Biochemist: The site on Rof, a transcriptional antiterminator from Gammaproteobacteria, sets exposed hydrophobic side chains right beside carboxylates. How does a binder cover the first without burying the second unpaired?

Here is the target: MTDRPDNDDYRPISCERYAELELHIMHARRLRVAWRTPQGQHIDTLIPEDLHTRDGAEYLVARNRLGEAFIIRLDQLQRFRPL

And the starting 94-residue minibinder: LINKLKQAREDFLKEMRDFANSFAKENGISQKHVDEIIELYKDPEKLFDFLMKKNKEAKGKDPKLEQLYFDAFKINLRYMRIGYQLEKAMKALQ

The predicted pose of the binder on its target:
Amino acid sequence: MTDRPDNDDYRPISCERYAELELHIMHARRLRVAWRTPQGQHIDTLIPEDLHTRDGAEYLVARNRLGEAFIIRLDQLQRFRPL
Amino acid sequence: LINKLKQAREDFLKEMRDFANSFAKENGISQKHVDEIIELYKDPEKLFDFLMKKNKEAKGKDPKLEQLYFDAFKINLRYMRIGYQLEKAMKALQ
Repeated sequence: MTDRPDNDDYRPISCERYAELELHIMHARRLRVAWRTPQGQHIDTLIPEDLHTRDGAEYLVARNRLGEAFIIRLDQLQRFRPL
Repeated sequence: LINKLKQAREDFLKEMRDFANSFAKENGISQKHVDEIIELYKDPEKLFDFLMKKNKEAKGKDPKLEQLYFDAFKINLRYMRIGYQLEKAMKALQ
């Protein structure tokens, strides 16, 4: 059976990283997040709100201090650390 | 808010069972693996350790089992978050 979800190139992150994000959501911790998309490198301070599975990929749902919403595919996260 | 969290908890317990049974049937996975997961759902901290271990053991060897354990791990974590939120809401009523 071939792997043909809408996000063909997505690779799940480790259970350990997934659990870290879940804990930060549970405790509403501000995170310094770096992530990369085809448009380039992004860095912001985000409050994580949820983890979301859609179309064969997992996403972080978060907001910055201006209230802007971000939906980041988990394999595009480079690093995140609590502040 | 308490009643919504209690309902969400019940929904997630059903979700774990339905997911594990459906995934195993569709992928030819032995019922033994599903039974092991369901045996532990009353203790989400034990289930957390179990699923992480089993996912790691399956990595690079059995991609369908790797996916079963990862997806169950995600469901169990959502259940743990709901339990945390419920506990906080109940304490706030005291």

Structural biologist: It lays its third and fourth helices against a target helix and the neighboring strands. The structures and binding effects we discuss are all computed, not measured. Each candidate is compared with the parent, the best design so far.

Biochemist: Take R78->K with Y84->D in the binder. Stronger, weaker or unchanged?

Structural biologist: Much weaker, by prediction, with no reliable placement. In the parent, R78 pairs with target D50 and hydrogen-bonds to the L51 backbone, while Y84 covers target M26 and H27. Lysine keeps the charge, but aspartate replaces a broad ring with a small anion, plausibly the costlier change.

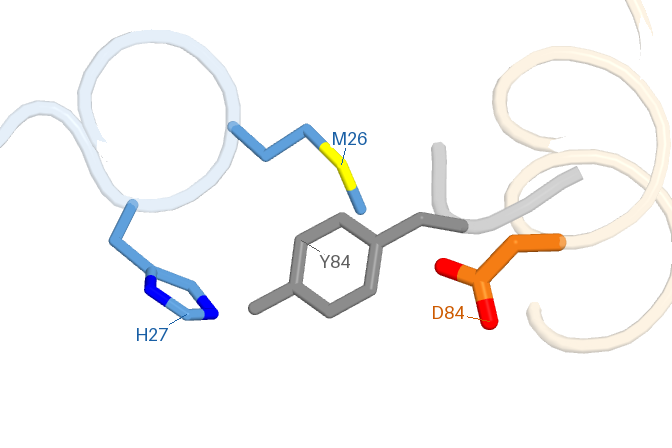
Y84->D beside target M26 and H27, with the old side chain gray, the new one orange and target residues blue. These views use one predicted model apiece and draw its polar contacts as dashes; some don't hold up in repeat predictions, and the text doesn't count them.

Biochemist: Would F70->L with R81->Y be worth keeping?

Structural biologist: No, predicted binding falls sharply, and no clear pose emerges. F70 rests on target P12, C15 and Y18. R81 lies along target I25 and M26 and forms salt bridges with E22 and D50. Tyrosine cannot balance those acids, though the smaller leucine may also cost something.

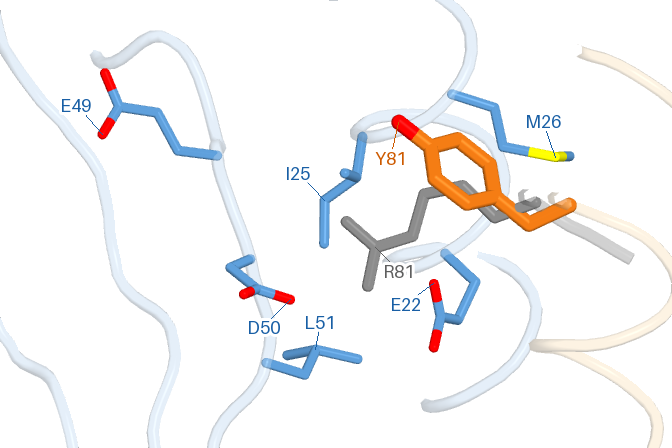
R81->Y near target E22, I25, M26 and D50.

Biochemist: Do M52->Y and Y84->S make a better or a worse binder?

Structural biologist: A far worse one in the model, which cannot place it confidently. A rigid ring may fit poorly where flexible M52 meets target C15 and E16, and serine is probably too small to cover target M26 and H27.

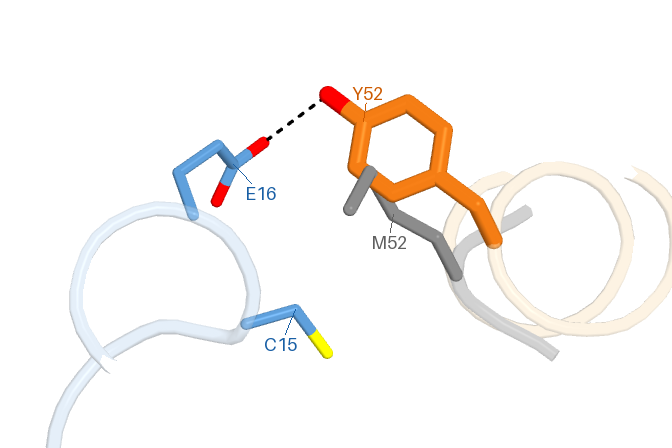
M52->Y beside target C15 and E16.

Biochemist: F48->W with F73->Y: keep or toss?

Structural biologist: Toss; expected binding drops steeply, and the docking is uncertain. Both phenylalanines touch target A19, and F73 also meets C15. A larger ring and an added hydroxyl could crowd that nonpolar patch.

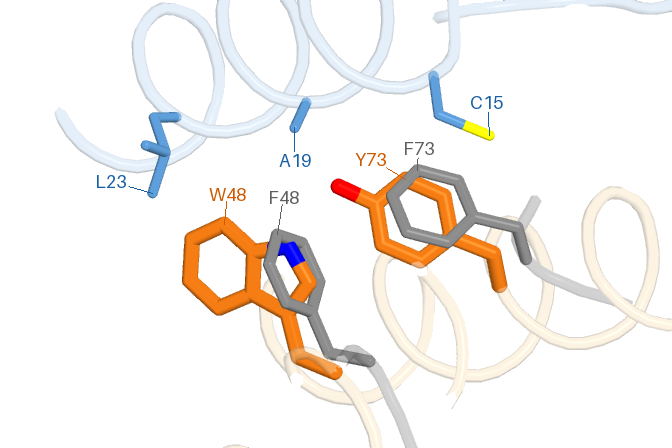
F48->W and F73->Y near target C15, A19 and L23.

Biochemist: How would you classify F73->L with R78->N?

Structural biologist: No real change is predicted, so the parent stays. L73 keeps target C15 but leaves A19, which binder M52 picks up. N78 makes no steady contact, and binder K56 loses its salt bridge to target E16, while binder M80 gains M26. Those polar links look dispensable, or their loss is offset.

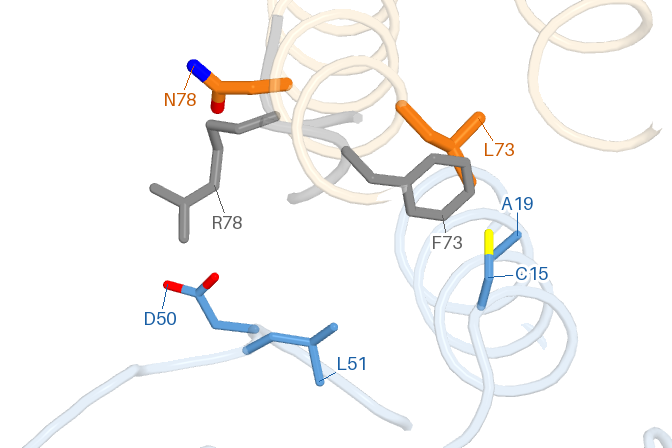
F73->L and R78->N with target C15, A19, D50 and L51.

Biochemist: Is K74->E with R81->M worth adopting?

Structural biologist: No, computed binding declines severely, leaving no trustworthy pose. K74 lies on target Y18, hydrogen-bonds to T53 and pairs with E58, which glutamate would probably repel. Methionine resembles arginine's greasy stem but offers target E22 and D50 no countercharge.

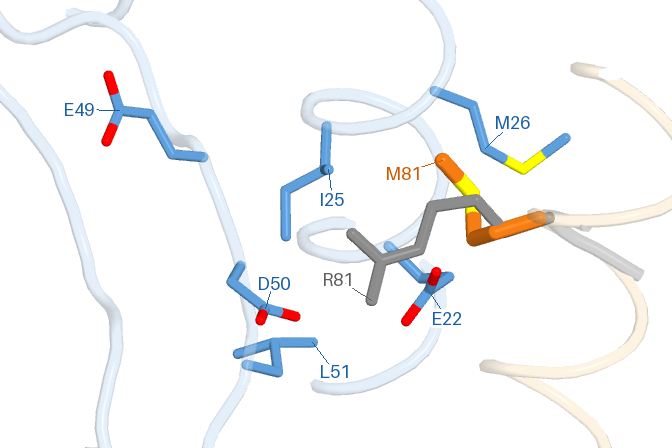
R81->M, laid onto the parent's pose, near target E22, I25, M26 and D50.

Biochemist: Better or worse with F70->G and R81->P?

Structural biologist: Far worse, as modelled, with no dependable docking. Glycine removes the ring against target C15 and Y18, and proline removes the charge facing E22 and D50. Both also tend to destabilize helices, so the fourth helix itself may suffer.

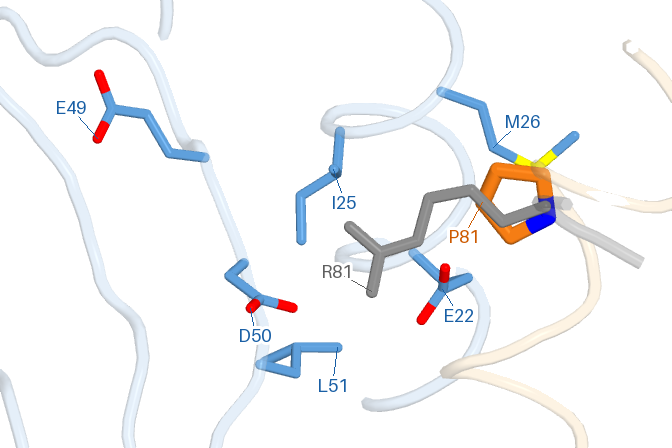
R81->P, laid onto the parent's pose, near target E22, I25, M26 and D50.

Biochemist: Keep or toss F73->L with L93->A?

Structural biologist: Keep; predicted binding improves, and this becomes the parent. Again L73 touches only target C15, binder M52 moves from C15 to A19, and binder K56 releases E16. Binder F70 trades target P12 for S14. Leucine may let the helices settle differently, but neither mutation can take sole credit, although position 93 has no steady contact before or after.

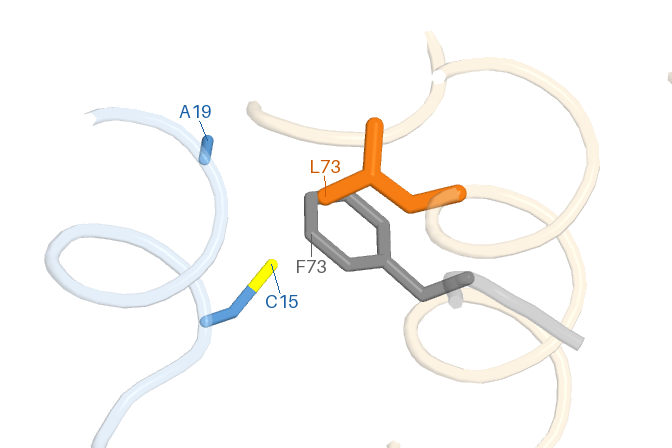
F73->L beside target C15 and A19.

Biochemist: Which bin for S30->D with Q85->N: stronger, weaker or unchanged?

Structural biologist: Stronger, by prediction, so both mutations pass into the new parent. Neither position, one in a loop and one in the fourth helix, steadily touches the target before or after. Binder M80 gains target M26, while binder R78 lets go of D50 and L51. The contacts do not clearly explain the gain.

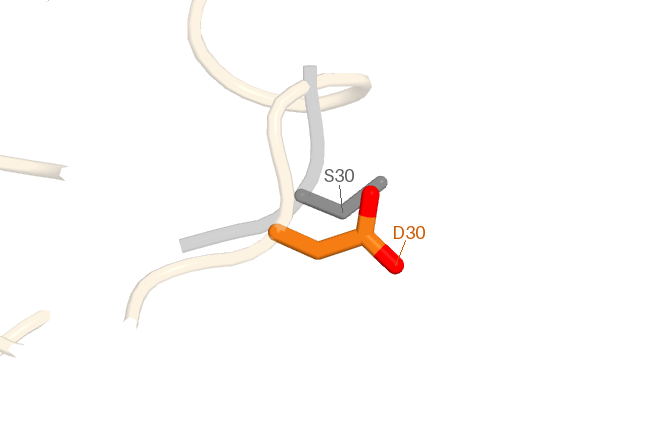
S30->D, with no target residue close enough to draw.

Biochemist: Would K74->E with R81->H earn a place?

Structural biologist: No, expected binding falls a long way, and the placement is unreliable. K74 still pairs with target E58 in the parent, and R81 with E22 and D50. Histidine is shorter than arginine and mostly neutral, so this candidate probably forfeits all three salt bridges.

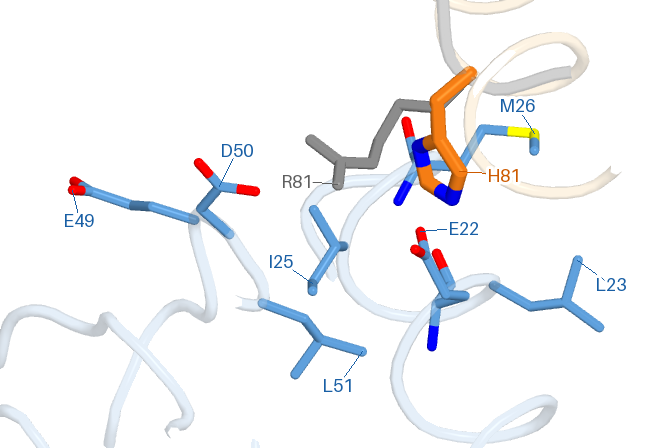
R81->H, laid onto the parent's pose, near target E22, I25, M26 and D50.

Biochemist: Do K46->E and G83->S help or hurt?

Structural biologist: Neither; predicted binding stays comparable, and the parent stands. These positions, in the third and fourth helices, make no steady target contact in either form. Binder R78 recovers its links to target D50 and L51 without evident benefit, again suggesting that they are optional.

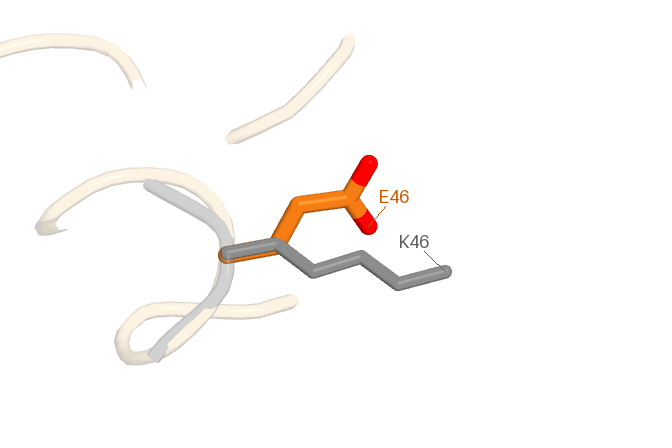
K46->E, with no target residue close enough to draw.

Biochemist: M52->K with F70->N: keep or toss?

Structural biologist: Toss; modelled binding worsens, and the pose changes. M52 leaves target E16 and A19, and as lysine it hydrogen-bonds to the backbone of N7, D8 and Y10 and touches G56. F70 gives up target S14, C15 and Y18, and as asparagine it bonds to the T53 backbone. The new hydrogen bonds apparently do not repay the lost hydrophobic packing.

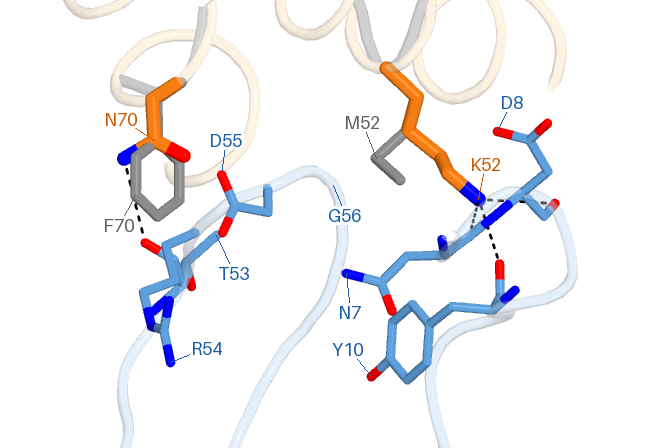
M52->K and F70->N, with the parent laid onto the new pose, near target N7, D8, Y10, T53 and G56.

Biochemist: Where do you sort K4->Q with L68->F?

Structural biologist: Under no change, by prediction, so neither is carried forward. Position 4 is in the first helix and 68 in the fourth, and neither the old nor the new side chains hold on to the target.

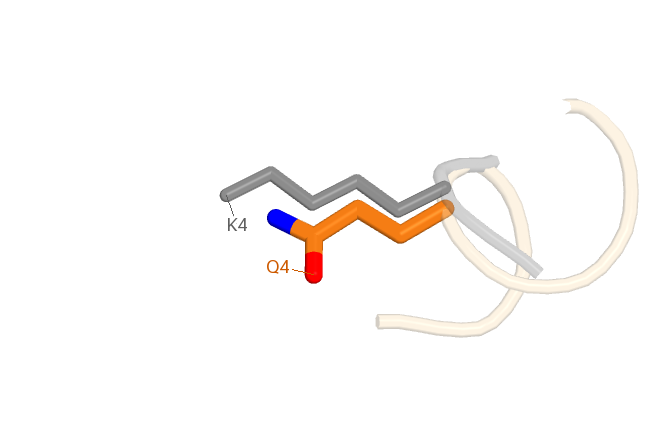
K4->Q, with no target residue close enough to draw.

Biochemist: Is there reason to adopt F12->Y with S22->E?

Structural biologist: Not especially; computed binding barely moves, and the parent remains. Both sit in the first helix, without steady target contacts. Binder R78 regains target D50 and binder R81 reaches the E49 backbone, while binder M80 loses M26, perhaps an even trade.

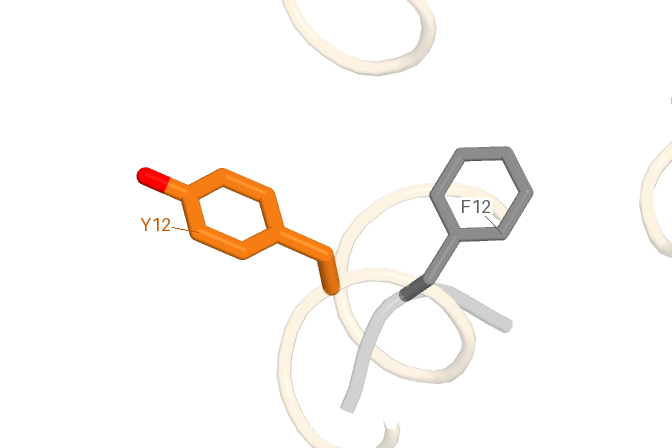
F12->Y, with no target residue close enough to draw.

Biochemist: Do M52->W and Y84->W give a better or a worse binder?

Structural biologist: A much worse one, the model says. W52 keeps target E16 and A19 and adds C15. W84 keeps M26 and H27 and adds a hydrogen bond to the M26 backbone, though binder M80 loses M26. The contacts alone do not explain such a drop; the bulky indoles may fit awkwardly.

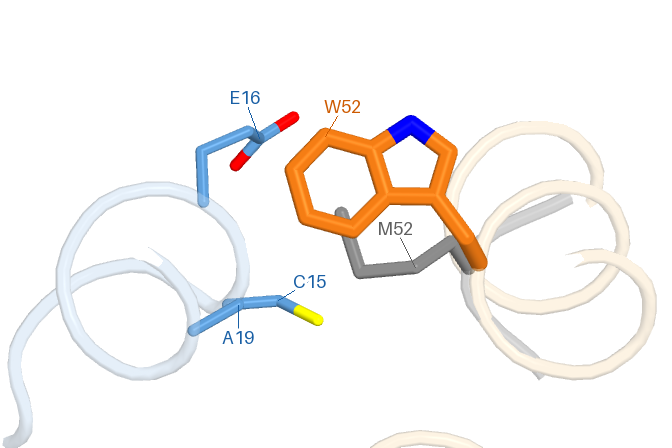
M52->W beside target C15, E16 and A19.

Biochemist: And L77->Q with Y84->I, keep or toss?

Structural biologist: Toss; predicted binding deteriorates badly, with no convincing pose. L77 sits centrally against target Y18, A19 and E22, where glutamine would probably bury a polar amide. Isoleucine stays hydrophobic but lacks tyrosine's flat face for target M26 and H27.

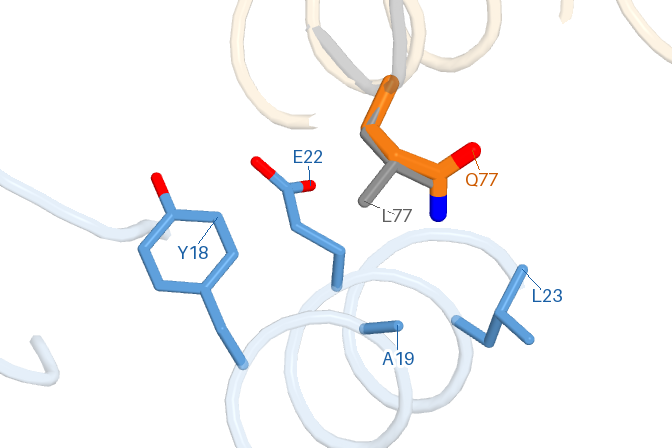
L77->Q, laid onto the parent's pose, near target Y18, A19, E22 and L23.

Biochemist: Which design comes out best overall?

Structural biologist: The one carrying S30->D, F73->L, Q85->N and L93->A. It is predicted to bind better than the start, with a confidently modelled interface.

Its sequence is: LINKLKQAREDFLKEMRDFANSFAKENGIDQKHVDEIIELYKDPEKLFDFLMKKNKEAKGKDPKLEQLYFDALKINLRYMRIGYNLEKAMKAAQ

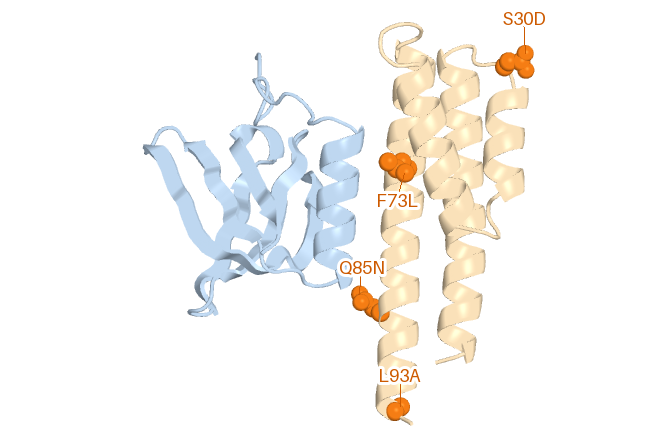
The final complex, with the target pale blue, the binder pale orange and side chains that differ from the start as orange spheres.

Biochemist: So what does this target want?

Structural biologist: The predictions favor a close-fitting hydrophobic strip with positive charges along its edge. Binder F48, M52, F70, L73 and L77 cover the patch around target C15, Y18 and A19, helped by N55. Binder M80 meets target M26, and Y84 covers M26 and H27; every candidate replacing that tyrosine fares far worse.

Position 81 seems to need arginine, whose stem covers target I25 and M26 while its tip pairs with E22 and D50. Binder K74 does similar work on target Y18 and E58. The salt bridges from binder K56 and R78 appear optional.

The predictions discourage larger rings at 48 and 52, polar groups in the hydrophobic strip, helix breakers, and losing the positive charge at 74 or 81. Since the mutations come in pairs, these preferences for individual positions remain inferences.